Nanobody mutations against a Spongiibacter DUF2490 protein

A protein surface that mixes charged side chains with aromatic and nonpolar ones poses two chemical problems at once. A binder has to cover the nonpolar parts closely, and it has to offer partners to any charges it takes away from water. Here that surface, mostly strands and loops, belongs to a DUF2490 domain-containing protein from Spongiibacter, and the binder is a 126-residue nanobody. All structures and binding effects below are computed, and none is measured.

Target sequence, possibly one domain of the protein: MTFPWLSARGGKRCIVLCGALLLCPWHAYGKGFLDFNLYPYLDDVESDSVFTLNIGARLSERWSYFGFINFYNQPATAELSETNSYYTEQNLRRQLAAVPSLDLSVQHNMRTGEDNDRLRFGLRWRLNDSSWFRHLFAQLNLTYSLTLHALQIDDRDESVWQLEHSWRWSSPAVSERLYLAGFIDHTFNEDLPEGFPANPMVAELQLGWRLWQQWYAVAEYRLNQYRRQDVNNLALGVEYRVPF

Starting nanobody: QVQLQESGGGLVQAGGSLRLSCAASERDLDFYVIGWFRQGPGKEREFAAAIDLLFFDFYYADSVKGRFTISRDNDKNTVYLQMNSLKPDDTAVYYCAAADLSVPLDPRDPDDYKYWGQGTQVTVSS

The predicted pose of the binder on its target:
């Protein structure tokens, strides 16, 4: 059973649909942000992401979008299937009326080359909005969510599941200019080529320092266990935020 | 249009605590900066605290750091100012204000805020 707009091989159709959703609801409902990150410095690694655009939007009372696209500084592979130039995730989320701290989550992943496109379905739990934890997270000045994508549809392996941790922290007691934000994606039951961990992680931790208005100096630690080498990286750069 | 209503003001003894509330009518605050300003007797209006509700960035005047805490209700339409260790110098009318994040702004500058509440009186007795 294959739907053209859900097909992992039909990335162009998914891009157009995601773009239409972004533009239409944004105009009608009105609020979102663009978050530009440029990383001209990479640690001792051959290739990694040098530019990230994050996009968030409130599409309606209960529907929200978050996505990003990474651009890489160079293709490092001699393989015909890969001349990596971008990676993108598109997340569509619907808040549950009965349990407002939970969202239904659909995620679509795309990249250049013959990499396996993925469609994930799951639940996102915003712990900082949960009645059980909201006071703790409010005292910590921390937003924290867990996303369980229990169903993954791709061309290779349909039994894979992922747990994502995401957070943002800032504390005026330390500095009003400082934030820490990041995520950990922990993937399970994936059939990977020889030489990779059984349950690989992809993680980022970004420290941001507000320079002036919407400009930030940023440092980002990166872990990517889908790489054979350069699993760890440090990127330094600048961030510019555009709310609208 | 965002309409703001402050509440929770009153009389309190020095060293006491008070929590102010800023409720927004009809609109989600996710894309706003919410600021608290105060005006004491015979003084000009001054910045106290602000929160960026999109990125959760916090701003405090030096005079209130460590004593005041700004926070948001989970319902997303109410912002609180928790005021601890109150001093007579904290006596003022406290105003809640909102600024649209769609333009660059300075959260400490009252001229950058478009919407203002009516104010609530806080009096700290010795």
């Amino acid at each position: 059973m294959t739907f053209p707009w859900l097909s992992a091989r039909g990335g162009k159709r998914c891009i157009v649909l995601c773009g239409a959703l972004l533009l239409c609801p944004w105009h009608a409902y009105g609020k979102g942000f663009l978050d530009f990150n440029l990383y001209p410095y990479l640690d001792d690694v051959e290739s990694d992401s040098v530019f990230t655009l994050n996009i968030g939007a409130r599409l309606s009372e209960r529907w929200s979008y978050f996505g990003f696209i990474n651009f890489y500084n160079q293709p490092a592979t001699a393989e015909l299937s890969e001349t990596n130039s971008y990676y993108t995730e598109q997340n569509l989320r619907r808040q549950l009326a009965a349990v407002p701290s939970l969202d239904l989550s659909v995620q679509h992943n795309m990249r250049t080359g013959e990499d396996n496109d993925r469609l994930r379905f799951g639940l996102r739990w915003r712990l900082n909005d949960s009645s059980w934890f909201r006071h703790l997270f409010a005292q910590l000045n921390l937003t924290y969510s867990l996303t369980l994508h229990a169903l993954q549809i791709d061309d290779r392996d349909e039994s894979v599941w992922q747990l994502e941790h995401s957070w943002r922290w800032s504390s005026p007691a330390v500095s009003e200019r400082l934030y820490l934000a990041g995520f950990i994606d922990h993937t399970f039951n994936e059939d990977l080529p020889e030489g990779f961990p059984a349950n690989p992680m992809v993680a980022e931790l970004q420290l941001g320092w507000r320079l002036w208005q919407q400009w930030y100096a940023v440092a980002e630690y990166r872990l990517n266990q889908y790489r054979r080498q350069d699993v760890n990286n440090l990127a330094l750069g600048v961030e510019y935020r555009v709310p609208f | 249009q965002v309409q703001l209503q402050e509440s929770g003001g009153g009389l309190v003894q020095a060293g006491g605590s008070l929590r102010l509330s800023c409720a927004a009518s009809e609109r989600d605050l996710d894309f706003y900066v919410i600021g608290w300003f105060r005006q004491g007797p015979g003084k000009e209006r001054e910045f106290a605290a602000a929160i960026d509700l999109l990125f959760f960035d916090f701003y405090y005047a030096d005079s209130v750091k460590g004593r005041f805490t700004i926070s948001r209700d989970n319902d997303k339409n109410t912002v609180y100012l928790q005021m601890n260790s109150l001093k007579p110098d904290d006596t003022a009318v406290y105003y809640c204000a909102a600024a649209d994040l769609s333009v660059p702004l300075d959260p400490r500058d009252p001229d950058d805020y478009k919407y203002w509440g009516q104010g609530t009186q806080v009096t700290v007795s010795s």

Numbering runs sequentially along each chain and follows no antibody scheme. Each variant is compared with the parent sequence, meaning the best design so far. The first parent is the starting nanobody, which has no reliably predicted position on the target.

The first mutation is F to K at position 58, in CDR2. The predicted change in binding is a decrease. A flexible cation replaces an aromatic ring, but neither version docks convincingly, so no contact can be blamed. The parent sequence keeps F58.

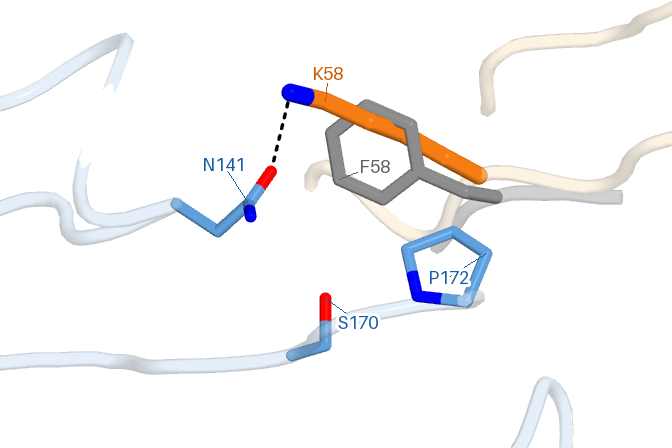
F to K at binder position 58 near target N141, S170 and P172, with the old side chain gray, the new one orange and target residues blue. Each close-up shows one of several predicted models, with close polar atoms joined by dashes; the text goes by what most predictions agree on, which may be fewer bonds.

According to the prediction, F to I at position 55, also in CDR2, makes the binder worse at holding the target. Isoleucine is still hydrophobic, though smaller and branched. Placement is again uncertain before and after, which leaves the result unexplained. F55 stays.

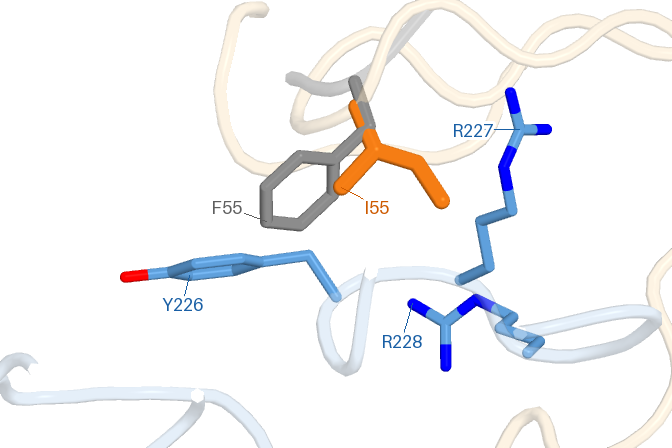
F to I at binder position 55, with the old binder laid onto the new pose, near target Y226, R227 and R228.

With F to N at position 56 in CDR2, predicted binding improves. The nanobody now settles into a defined pose, with the backbone of N56 hydrogen bonded to target S170. Phenylalanine has the same backbone groups, so the inference is that a smaller, polar side chain lets the loop approach more easily. This variant becomes the parent sequence.

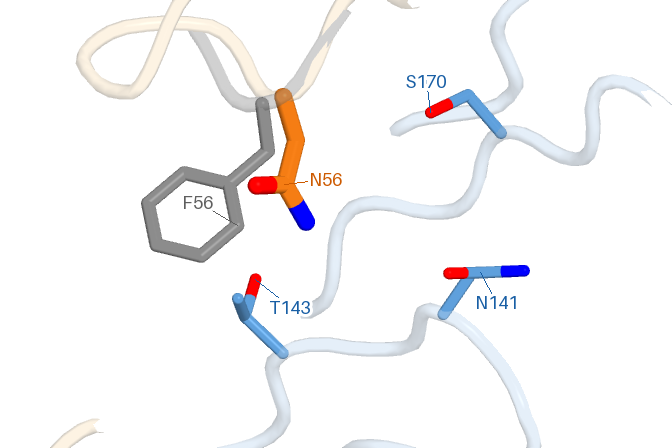
F to N at binder position 56, with target N141, T143 and S170.

For F to L at position 31 in CDR1, the bottom line is much poorer predicted binding. The parent's ring lies against target K31, G32 and R58, and with leucine the model loses its defined pose. A flat ring may cover the glycine and the long stems of the basic residues in a way leucine cannot. F31 is retained.

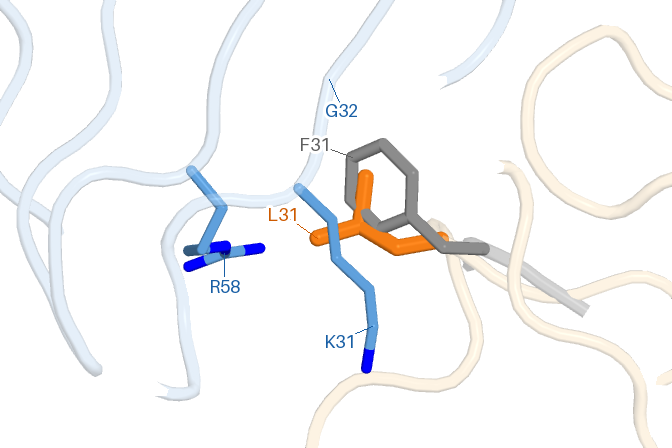
F to L at binder position 31, with target K31, G32 and R58.

In the model, D to G at position 100 in CDR3 renders the binder less sticky toward the target. D100 forms a salt bridge with target K31, while the glycine variant cannot be placed reliably. Glycine removes the charge and may also loosen the loop, and either could matter. The parent keeps D100.

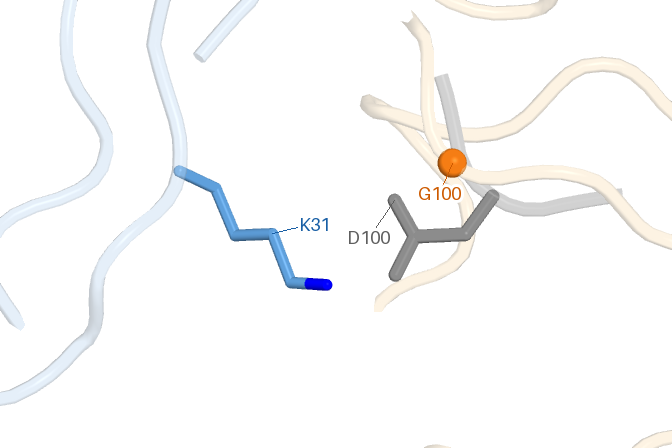
D to G at binder position 100, with target K31.

Changing Y to E at position 59 in CDR2 gives a large decrease in computed binding. Y59 rests against target R210, and no dependable pose survives its replacement. Glutamate might seem a natural partner for arginine, but this spot appears to favor a broad ring, and nearby target E176 could repel an acid. The mutation is dropped.

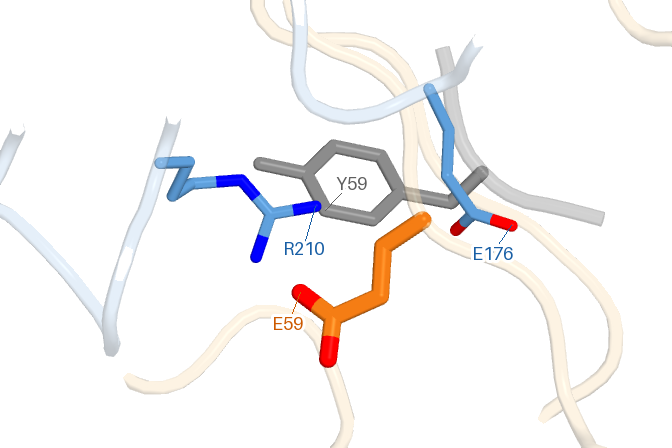
Y to E at binder position 59, with target E176 and R210.

The prediction for F to S at position 58 is a far worse hold on the target. In the current parent, F58 sits against target S170 and P172, whereas the serine variant has no settled placement. Lysine also fared worse here, which suggests that the position needs nonpolar bulk of the kind that packs well on proline. F58 remains.

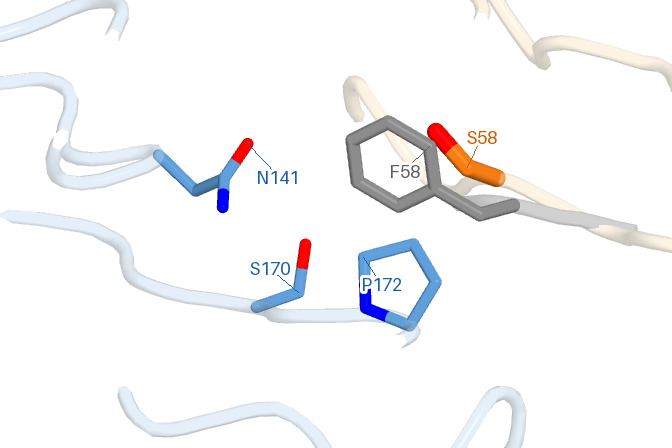
F to S at binder position 58, with target N141, S170 and P172.

With F to D at position 31, modelled binding weakens. The ring's packing on target K31, G32 and R58 gives way to an uncertain pose. Two of those neighbors are positive, yet an acid does not make up for the ring. As with leucine, the likely loss is a flat packing surface. The parent is unchanged.

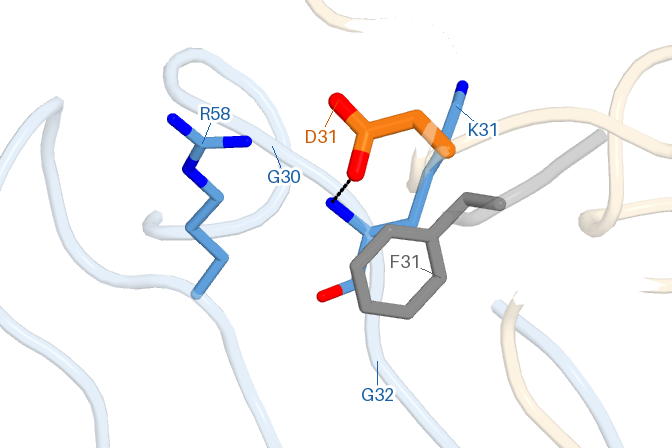
F to D at binder position 31, with target G30, K31, G32 and R58.

D to P at position 57 in CDR2 comes out with far poorer predicted binding. D57 makes salt bridges to target R168 and R241 and a hydrogen bond to target Y216. Proline can supply none of these and restricts the backbone too, which plausibly explains why the variant no longer docks with confidence. It is set aside.

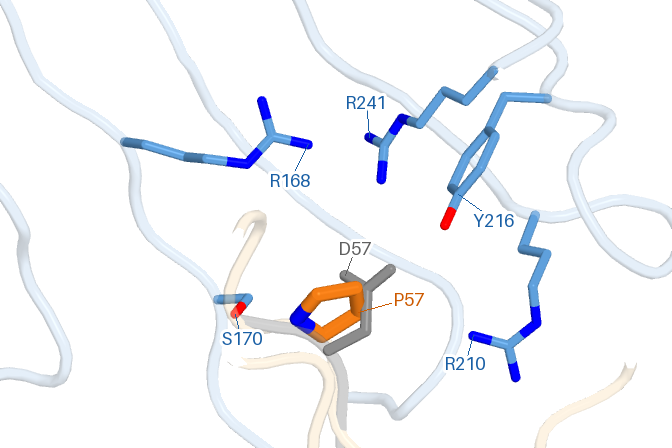
D to P at binder position 57, with target R168, S170, R210, Y216 and R241.

F to W at position 55 makes the modelled binder much stickier toward the target. F55 packs against target F33 and R241, and its backbone hydrogen bonds to target R168. Tryptophan preserves all of this and also reaches target D35, while binder P104 gains contact with target P243. Taken with the isoleucine result, this suggests a site that rewards a wide aromatic face. W55 joins N56 in the parent sequence.

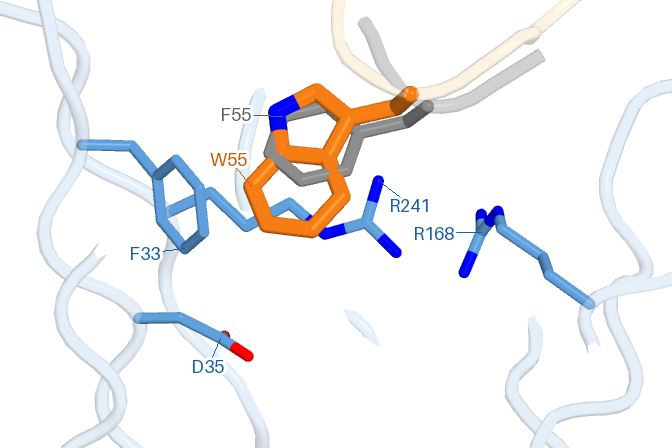
F to W at binder position 55, with target F33, D35, R168 and R241.

For D to E at position 57, the computed change in binding is an increase. The longer acid keeps the salt bridge to target R241 and the hydrogen bond to target Y216, trades target R168 for R210, and now packs on Y216 as well. Elsewhere, binder Y32 gains a hydrogen bond to target K31, and W55 loses its backbone bond to R168. The extra methylene seems to give the charge a more useful reach among the arginines. E57 is carried forward.

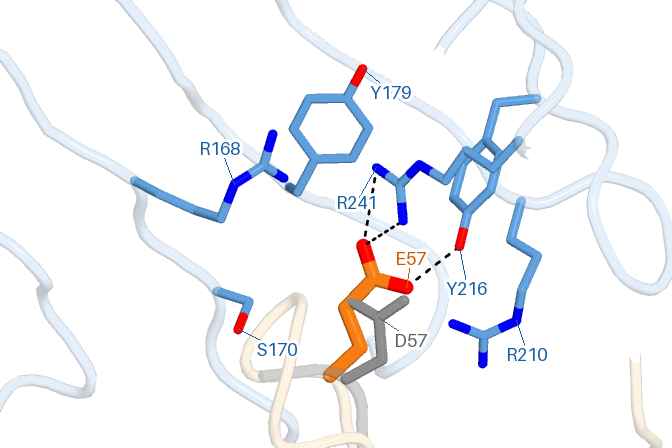
D to E at binder position 57, with target R168, S170, Y179, R210, Y216 and R241.

According to the model, F to I at position 31 leaves the binder worse at holding the target. The pose shifts, and a backbone hydrogen bond to target K31 replaces the ring's packing. Binder Y32 exchanges its hydrogen bond to K31 for one to the backbone of target G32, and packs on target K31 and P243. Binder D30 loses its salt bridge to target R58, and P104 leaves target Q214. Hydrophobicity alone again appears insufficient at position 31, and phenylalanine stays.

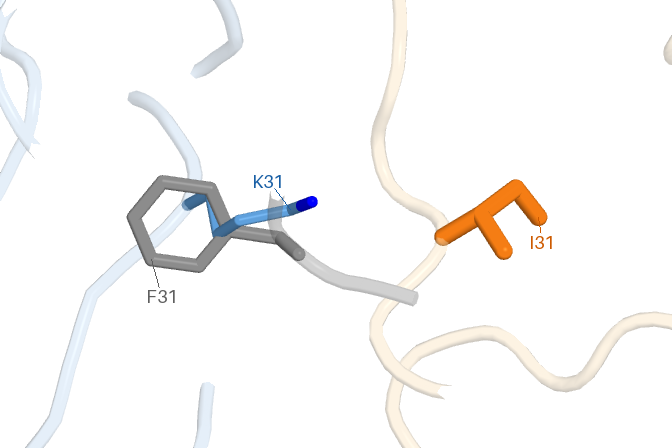
F to I at binder position 31, with the old binder laid onto the new pose, near target K31.

With K to E at position 114 in CDR3, predicted binding holds about steady. Neither residue makes lasting contact with the target, which probably explains why a charge reversal matters so little. The hydrogen bond from binder Y32 to target K31 disappears without evident cost. The parent keeps K114.

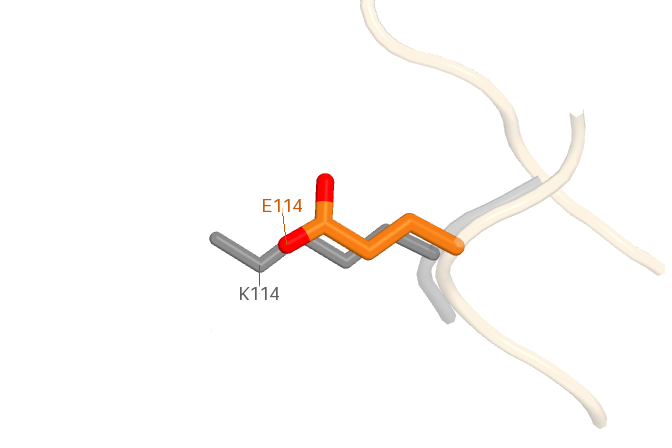
K to E at binder position 114, with no target residue close enough to be drawn.

The bottom line on Y to R at position 32 in CDR1 is much poorer predicted binding. Y32 hydrogen bonds to target K31, and the arginine variant has no reliable pose. That bond looked dispensable in the previous variant, so the likelier causes are a positive charge placed beside the lysine or the loss of the ring itself. Y32 is retained.

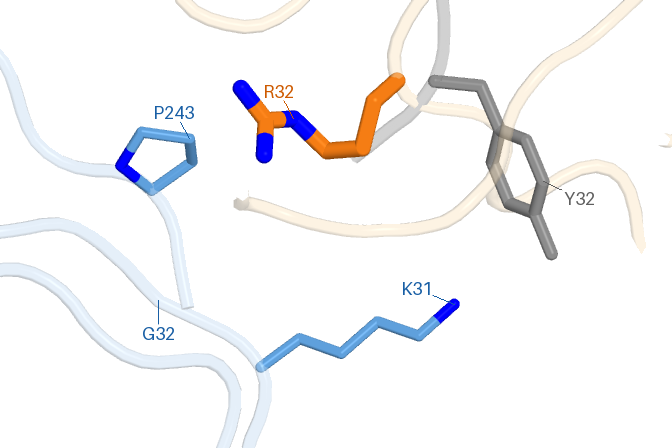
Y to R at binder position 32, with the variant laid onto the earlier design's pose, near target K31, G32 and P243.

N to Y at position 56 is expected to render the binder less sticky toward the target. The backbone hydrogen bond to target S170 persists, but binder D75, in the framework, loses its salt bridge with target R134. Both tyrosine and the original phenylalanine fare worse than asparagine, so a bulky ring here may disturb how the nanobody sits. N56 stays.

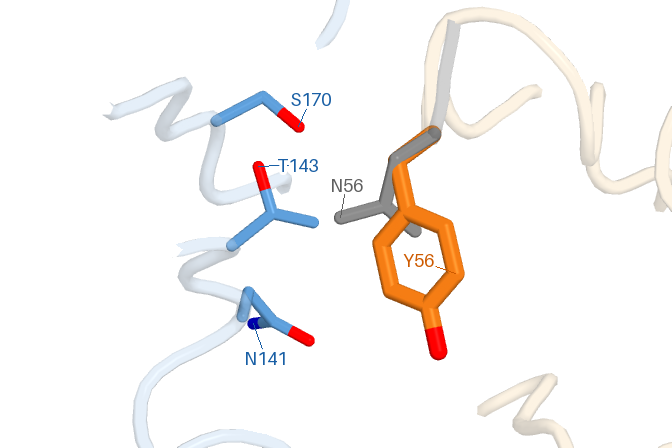
N to Y at binder position 56, with target N141, T143 and S170.

D to V at position 30 in CDR1 brings a decrease in predicted binding. Aspartate forms a salt bridge with target R58, which valine only grazes. Binder Y32 goes from hydrogen bonding to packing on target K31, and P104 loses contact with target Q214 and P243. N56 gains a hydrogen bond to the backbone of target N141 and packs on target T143, but these gains apparently do not repay the losses. The parent keeps D30.

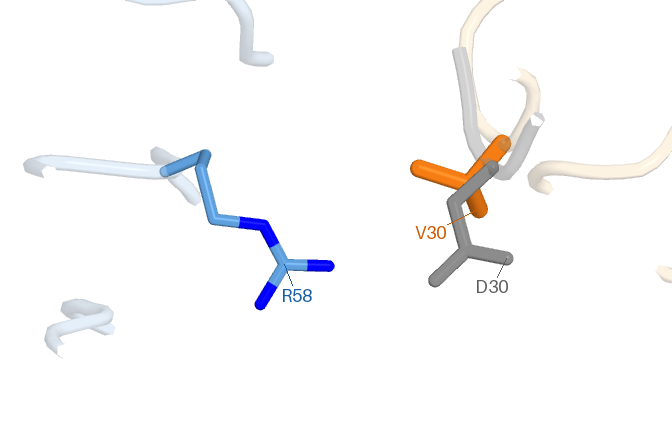
D to V at binder position 30, with target R58.

The best design overall carries three CDR2 mutations: F to W at position 55, F to N at position 56 and D to E at position 57. Its predicted binding is far better than that of the starting nanobody, although confidence in the modelled interface is only moderate.

Final nanobody: QVQLQESGGGLVQAGGSLRLSCAASERDLDFYVIGWFRQGPGKEREFAAAIDLLWNEFYYADSVKGRFTISRDNDKNTVYLQMNSLKPDDTAVYYCAAADLSVPLDPRDPDDYKYWGQGTQVTVSS

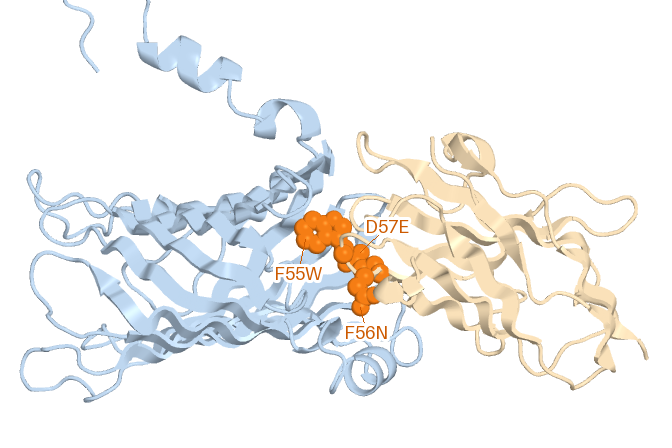
The whole final complex, with the target pale blue, the binder pale orange and the side chains that differ from the start as orange spheres.

The predictions favor a binder that meets this target's basic residues with both rings and acids, each in its own place. CDR2 carries much of the interface. It does best with a large aromatic at 55 against target F33, D35, R168 and R241, a compact polar residue at 56 beside target S170, and glutamate at 57 reaching target R210, R241 and Y216. Rings are preferred at 58, on target N141 and P172, and at 59, on target R210.

Around target K31, G32 and R58, the predictions favor phenylalanine at binder position 31, tyrosine at 32, and acids at 30 and 100. Other modelled contacts go untested by mutation: binder D28 pairs with target R58, D75 with target R134, and K65 and R108 with target E176, while binder L54 packs on target F33, Y60 on target P172, and L101 and P104 on target P243.

The changes to avoid, by these predictions, are replacing the interface rings with aliphatic, small or charged side chains, removing the acids at 30, 57 or 100, and putting a ring at 56. A positive neighbor on the target is not reason enough to install an acid, since the predictions prefer the existing rings at both 31 and 59.